Designing a minibinder for a Bernardetia chagasin domain protein

The binder covers a mixed surface of strands, loops and short helices, where hydrophobic side chains lie among charged and polar ones. This surface belongs to the proteinase inhibitor I42 chagasin domain-containing protein from Bernardetia, and the sequence used may be just one of its domains. Every structure here is modelled, and every effect on binding is computed from those models rather than measured.

Target sequence: MKINKLFLVLFLTLIFQSCMKLPSDNAINVDSLEVQNSTKAYKIKVGEKINFATRVHGSVGMAAEYEIQDEKILKLDNSEIIYDNPNFEGTGGDAATRYFIFKGISKGKTKVTIKKIFRGELQKEIVLEVEVI

Starting binder, a helical design of 94 residues: MSEEEIEERVKEAFKEKALDYIKNVREEPDKIFEAAEELLDEIAEELGIEEHEAQYYVNKVIKKYIPDSDKSGEDYLYDPEKLDILAEAVEKEQ

Modelled complex:
């Protein structure tokens, strides 16, 4: 079983490296989706994650929010903001990408809505269907 | 396509469209978000890239036009009060 032990160590190393991925990896940016009642559908397994991303820019009043139709099926696991310029020292928030990372909780279909806000006013609703299988 | 090639093509596309963008926003300043989204979508379509990529590179392009500012490039794109500064910067690059 010498080869199997070596592959196990290599496999565990690869899994660890995958867990240390940046939020930008495998993110689905929703800004190119033109339809508010999108037919875009995604499938993930129970326990898997899906990462939706959108542009934000606090100093110009550009923000994003989320809504989950059925939190028994899908829940927010994490949300992060990554700035275009990591050395930005100004006020009001610089240009950035916001990541919404959802986790499949139980089998079923639900909707996630990403809401684009500009200067306090809703501009866009991007509706995404997620099936947990 | 390399990041340097994408940025140069975005720069050229932005230069072609920016003065019309500025004119449109001056006529309808309340529609600046919609106008900016249309501009970015047009650039993205022309280059075969995603809208958020066009947005990222337009931000960088404008920042290079106005490098001494403490603002991002997008501050000059999304603020009607800053469009004269943007127009001057774009015209210098003509």
């Amino acid at each position: 079983m010498k080869i199997n032990k070596l592959f196990l160590v290599l496999f565990l190393t690869l899994i660890f490296q995958s867990c240390m991925k940046l939020p930008s990896d495998n993110a689905i940016n929703v800004d190119s989706l033109e339809v508010q009642n999108s037919t875009k559908a995604y499938k993930i397994k129970v326990g898997e994650k899906i990462n939706f991303a959108t542009r934000v820019h606090g100093s110009v009043g550009m923000a994003a929010e989320y809504e989950i139709q059925d939190e028994k099926i899908l829940k927010l696991d994490n949300s992060e903001i990554i700035y275009d310029n990591p050395n930005f020292e100004g006020t009001g928030g610089d240009a950035a990408t916001r990541y919404f990372i959802f986790k499949g909780i139980s089998k079923g279909k639900t909707k996630v809505t990403i809401k684009k806000i500009f200067r306090g006013e809703l501009q866009k609703e991007i509706v995404l269907e997620v099936e947990v299988i | 396509m390399s990041e340097e090639e994408i940025e140069e093509r975005v720069k050229e596309a932005f230069k072609e469209k920016a003065l019309d963008y500025i004119k449109n926003v001056r006529e309808e300043p309340d529609k600046i978000f919609e106008a900016a989204e249309e501009l970015l979508d047009e650039i993205a379509e022309e280059l075969g890239i995603e809208e958020h990529e066009a947005q990222y590179y337009v931000n960088k392009v404008i920042k290079k036009y106005i490098p001494d500012s403490d603002k991002s490039g997008e501050d000059y794109l999304y603020d009607p009060e800053k469009l004269d500064i943007l127009a001057e910067a774009v015209e210098k690059e003509q």

Each variant is made from the best design so far and compared with it.

The binder's F33, in its second helix, packs against the target's M62, F118 and Q123. How does binding shift with F to Y at position 33? It is predicted to shift downward. Tyrosine keeps F118 and Q123 but loses M62, and the binder's E37 loses its salt bridge to the target's K124. The added hydroxyl probably fits poorly in this largely hydrophobic spot.

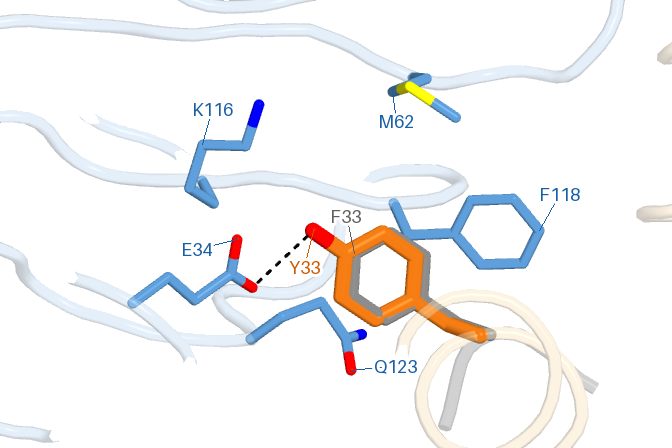
F to Y at position 33 beside the target's M62, F118 and Q123, with the old side chain gray, the new one orange and target residues blue. Only one of the repeated predictions is pictured each time, with dashes for its possible hydrogen bonds; the description keeps to bonds found in a majority of the models.

Does F to M at position 33, replacing that same ring against the target's M62, F118 and Q123, strengthen the hold? No, predicted binding gets far weaker, and the model cannot place the binder reliably. Methionine is hydrophobic too, so the site seems to need the flat, rigid shape of phenylalanine as well.

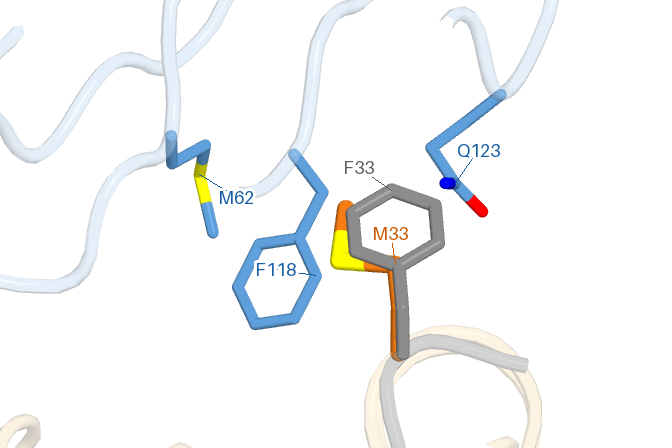
F to M at position 33, with the target's M62, F118 and Q123.

The binder's I32 rests on the target's F118, and its loop residue E50 hydrogen bonds to the target's S32. Do I to V at position 32 and E to P at position 50 make it stick better? Yes, predicted binding improves, and both swaps are kept. Valine still meets F118, while proline only grazes the target's D31. The binder repositions: its E37 gains a salt bridge to the target's K116, its D41 meets the target's L33, and its H52 trades the target's N29 for A53. Hydrogen bonds from the binder's S72 and D75 to the target's H57 and S59, respectively, disappear. Proline may stiffen the loop in a useful shape, but the swaps cannot be credited separately.

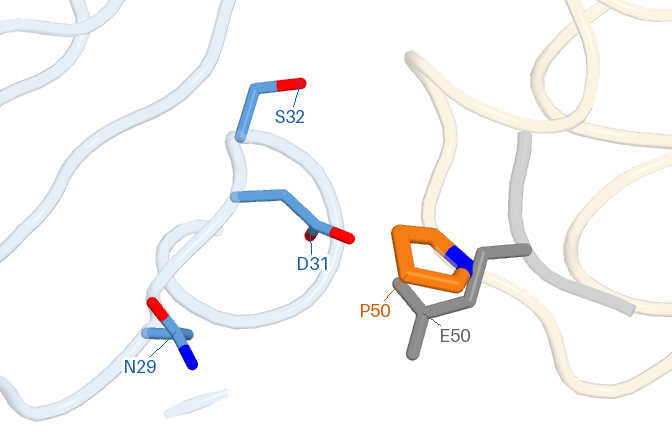
E to P at position 50, with the target's N29, D31 and S32.

The binder's loop residue S72 now only brushes the target's H57, D94 and A95. How does S to D at position 72 rate? Beneficial, by the prediction, and it joins the best design so far. Aspartate packs against H57 and hydrogen bonds to it. Its carboxylate reaches farther than the serine hydroxyl, which probably lets it restore the link lost when the binder moved.

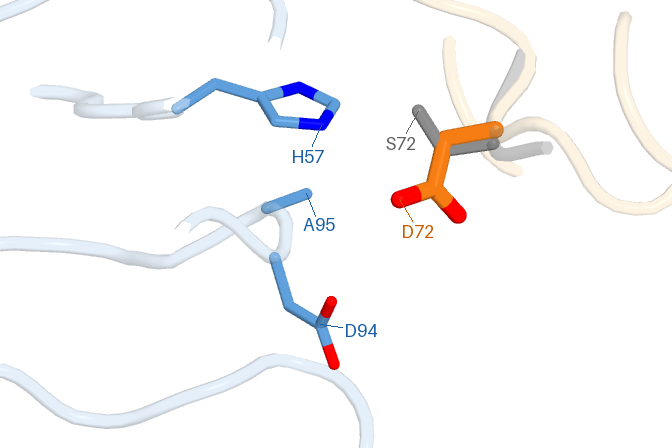
S to D at position 72, with the target's H57, D94 and A95.

In the third helix, the binder's H52 lies against the target's A53 and R55. Is binding preserved, improved or reduced by H to F at position 52? It is computed to be sharply reduced, with no dependable binding arrangement. Phenylalanine is larger and cannot hydrogen bond, so this partly polar site may need histidine's compact, polar ring.

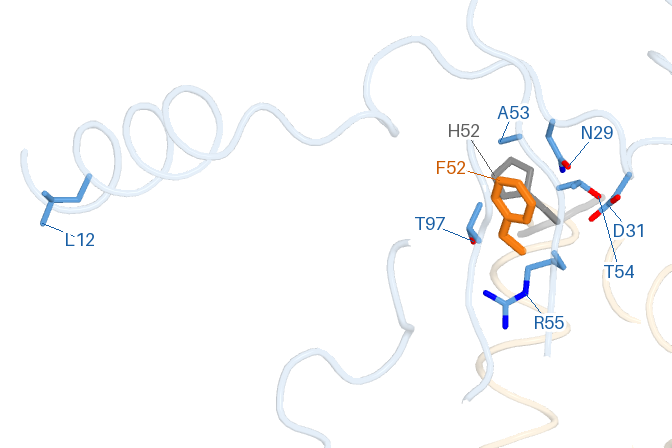
H to F at position 52, with target residues including A53, R55 and T97.

The binder's A44, in the second helix, makes only glancing contact with the target's L33. What consequence does A to K at position 44 have? Modelled binding becomes much weaker, and the binder's placement is uncertain. A long, charged side chain may crowd the leucine or disturb the binder's own packing.

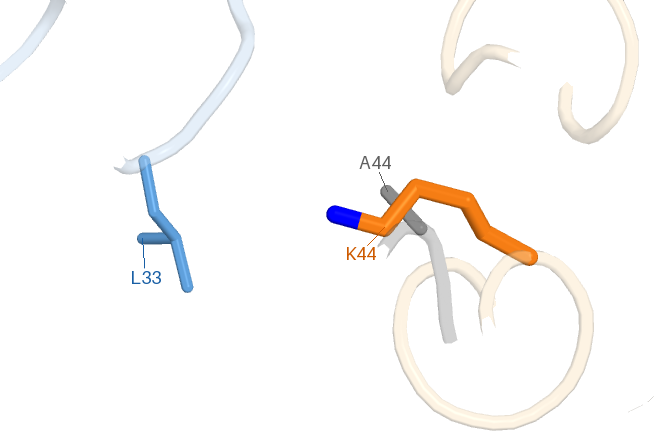
A to K at position 44, with the target's L33.

From the fourth helix, the binder's Y78 packs against the target's V60, M62 and F118. Which way does binding move with Y to I at position 78? Steeply downward, in the prediction. Isoleucine touches the same residues, but the binder shifts and its D72 loses the hydrogen bond to the target's H57. The broad tyrosine ring probably sets a spacing that the shorter, branched side chain cannot maintain.

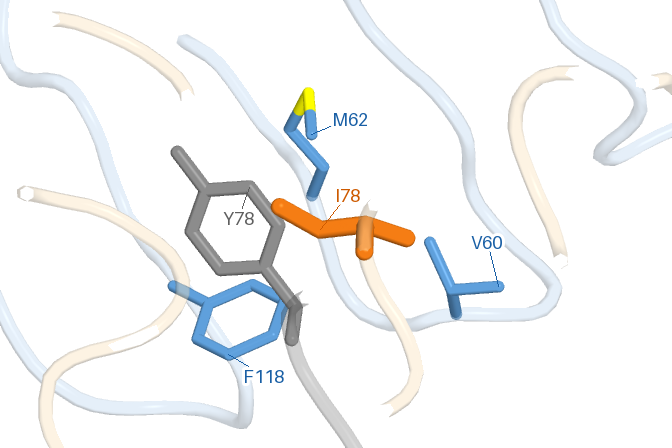
Y to I at position 78, with the target's V60, M62 and F118.

In the best design so far, the binder's F33 sits against the target's K116, F118 and Q123. Does F to Y at position 33 strengthen binding in this setting? No, it is predicted to get far weaker. Tyrosine loses K116, the salt bridge from the binder's E37 to the target's K124 breaks, and the binder's H52 leaves the target's A53. With that bridge lost in both settings, the hydroxyl seems to unsettle the surrounding interface.

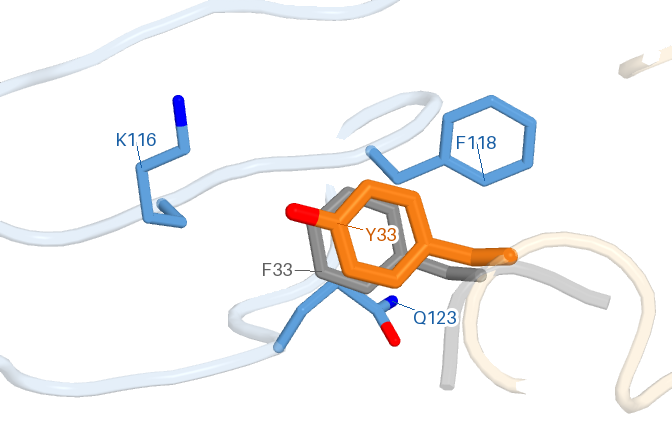
F to Y at position 33, with the target's K116, F118 and Q123.

The binder's E3, in the first helix, has no lasting target contact. In the third helix, its E51 makes a backbone hydrogen bond with the target's D31, and its N59 hydrogen bonds to the target's D84. Do E to D at position 3, E to D at position 51 and N to S at position 59 help it stick? No, predicted binding is much worse, and no reliable complex emerges. Serine may be too short to reach D84, and aspartate favors helices less than glutamate, but the cause is not isolated.

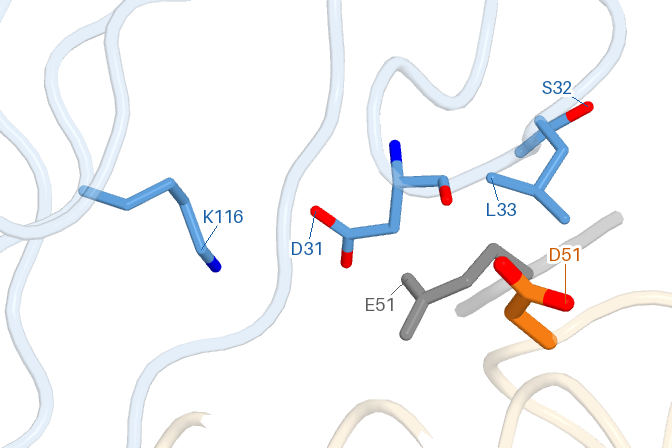
E to D at position 51, with the target's D31, S32, L33 and K116.

The binder's loop residue I49 makes no steady target contact. In the fourth helix, its E74 forms a salt bridge with the target's R55 and both packs and hydrogen bonds with the target's H57, while its D75 rests on the target's V60. How do I to L at position 49, E to M at position 74 and D to E at position 75 rate? The model finds them beneficial, and all are carried forward. Leucine stays clear of the target, methionine trades the old contacts for packing on the target's A95, and glutamate keeps V60. Elsewhere, the binder's F33 regains the target's M62, and its E45 packs on the target's L33 and hydrogen bonds to the target's N37. Better packing may outweigh the lost salt bridge, though the gain belongs to the set.

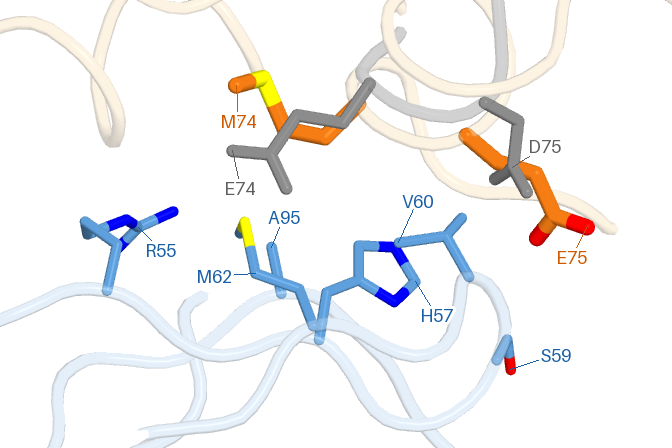
E to M at position 74 and D to E at position 75, with target residues including R55, H57, V60 and A95.

Besides those contacts of the binder's E45 and M74, its H52 now lies against the target's A53, R55 and T97. Is binding preserved, improved or reduced by E to G at position 45, H to R at position 52 and M to L at position 74? Reduced, the model predicts. Glycine loses the target's L33 and N37, arginine keeps only T97, and leucine still meets the target's A95. The binder's E51 and E75 gain contacts with the target's R55 and S59, respectively, but its D79 loses a salt bridge to the target's R119. Glycine may loosen the helix, and arginine may be unwelcome beside R55.

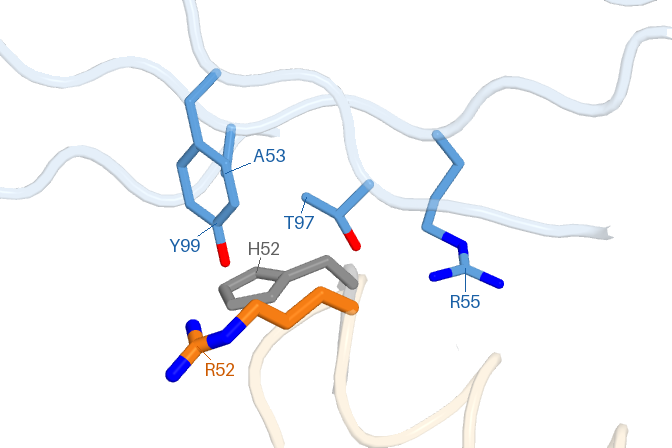
H to R at position 52, with the target's A53, R55, T97 and Y99.

The binder's D72 packs on the target's H57 and hydrogen bonds to it and to the backbone of A95, close to the target's like-charged D94. The binder's E75 rests on the target's V60. What follows from D to N at position 72 and E to K at position 75? Predicted binding becomes weaker. Asparagine hydrogen bonds to H57 and D94 and packs on D94, but loses the backbone bond, while lysine only skims H57 and V60. Those losses may cost more than relieving the charge repulsion gains.

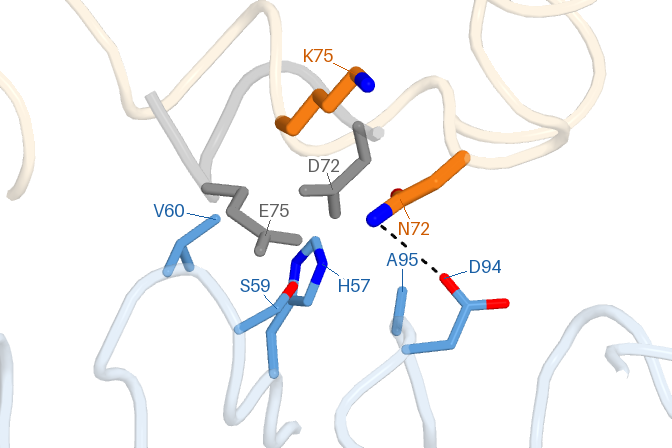
D to N at position 72 and E to K at position 75, with the target's H57, V60, D94 and A95.

The binder's Y56, in the third helix, packs against the target's D84. Does binding shift with Y to R at position 56? It is predicted to stay about the same, and tyrosine is retained. Arginine also packs on D84, with no salt bridge appearing despite the opposite charges. This contact seems not to require a ring.

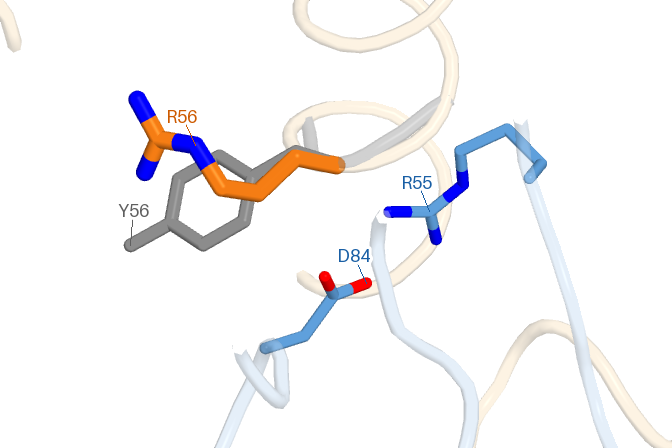
Y to R at position 56, with the target's R55 and D84.

The binder's F33 now touches the target's M62, K116, F118 and Q123, its E51 has the backbone bond with the target's D31, and its Y56 meets the target's D84. Do F to V at position 33, E to H at position 51 and Y to H at position 56 strengthen the hold? No, computed binding gets far weaker, and the model settles on no convincing arrangement. Given the earlier swaps at 33, the small valine is the likeliest cause, though the others may contribute.

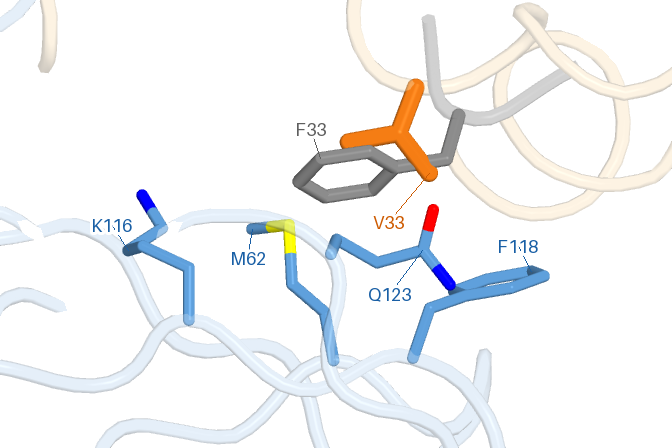
F to V at position 33, with the target's M62, K116, F118 and Q123.

With the binder's Y56 on the target's D84, and its D72 bonded to the target's H57 and A95, do Y to W at position 56 and D to N at position 72 make it stick better? No, they make predicted binding worse. Tryptophan keeps D84 and adds the target's M20. Asparagine packs on H57, D94 and A95 but hydrogen bonds only to D94. Both variants with asparagine here lose the A95 backbone bond, which suggests that aspartate suits the site better, although neither tests that swap alone.

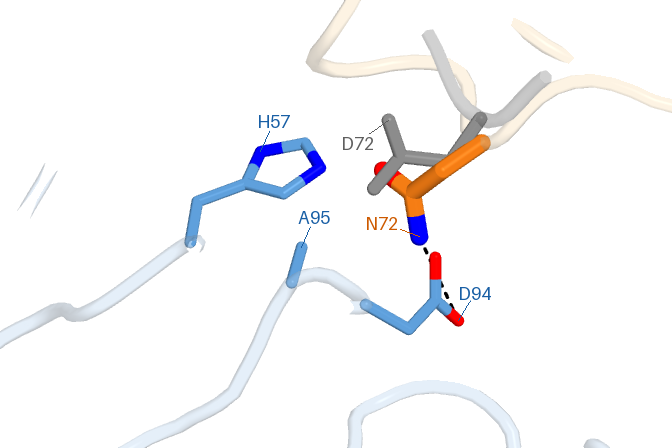
D to N at position 72, with the target's H57, D94 and A95.

The binder's E37 pairs with the target's K124, its H52 lies on the target's A53, R55 and T97, and its E75 touches the target's V60. How do E to D at position 37, H to K at position 52 and E to D at position 75 rate? Very harmful, in the prediction, with no trustworthy placement of the binder. Aspartate may fall short of K124, and lysine brings positive charge near R55. Aspartate at 75 was present in earlier best designs, so it is the least likely culprit.

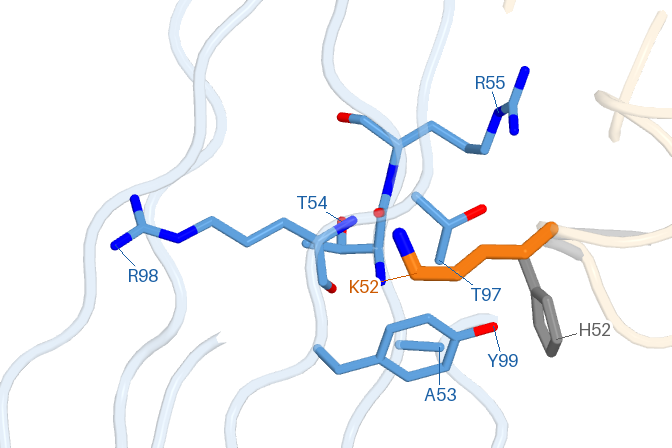
H to K at position 52, laid onto the earlier design's pose, with target residues including A53, R55 and T97.

The binder's Y78 covers the target's V60, M62 and F118, while its P80, in the fifth helix, just grazes the target's R119. Is binding preserved, improved or reduced by Y to D at position 78 and P to Q at position 80? It is expected to be greatly reduced, and the modelled complex is unreliable. Putting a small, charged side chain on a hydrophobic patch is the probable cause, though losing proline could also alter the backbone.

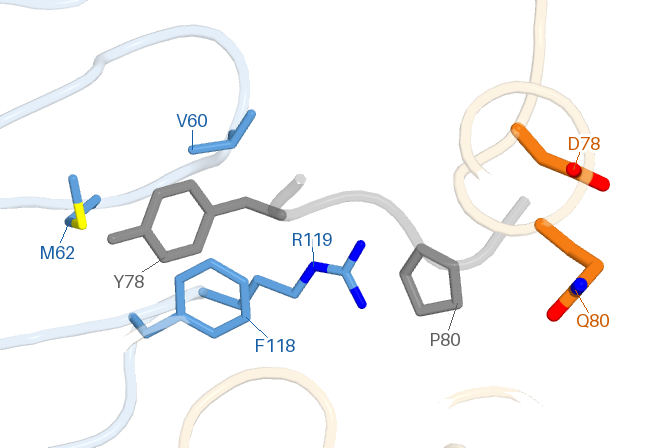
Y to D at position 78 and P to Q at position 80, laid onto the earlier design's pose, with the target's V60, M62, F118 and R119.

The best design overall carries V32, L49, P50, D72, M74 and E75. It is predicted to bind far better than the start, and its interface is modelled with confidence.

Final binder: MSEEEIEERVKEAFKEKALDYIKNVREEPDKVFEAAEELLDEIAEELGLPEHEAQYYVNKVIKKYIPDSDKDGMEYLYDPEKLDILAEAVEKEQ

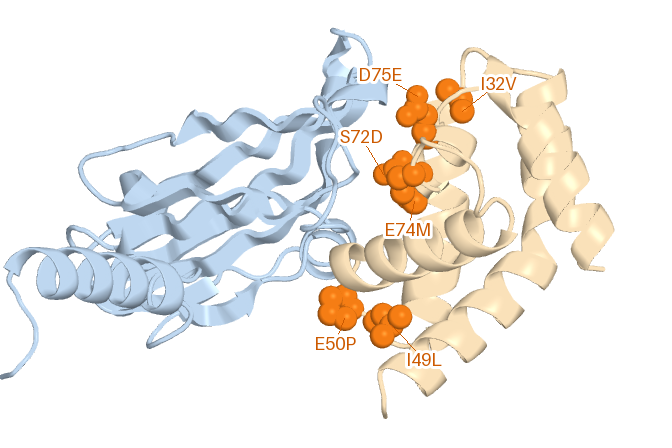
The final complex, with the target pale blue, the binder pale orange and side chains that differ from the start as orange spheres.

What does this target want from a binder? The predictions favor aromatic rings on the hydrophobic patch formed by its V60, M62 and F118: phenylalanine at binder position 33 and tyrosine at 78, with valine at 32 alongside. They also favor histidine at 52 against the target's A53, R55 and T97, and aspartate at 72 to hydrogen bond with the target's H57 and A95 backbone.

Around these, the favored design pairs its E37 and D79 with the target's K124 and R119, and hydrogen bonds its E45 and N59 to the target's N37 and D84. Proline at 50, methionine at 74 and glutamate at 75 are supported only as parts of combined swaps. Position 56 accepts either tyrosine or arginine.

The predictions argue against a hydroxyl on the ring at 33, nonaromatic side chains at 33 or 78, phenylalanine at 52 and lysine at 44. Less firmly, since these came with other swaps, they also discourage long positive side chains at 52 and asparagine at 72.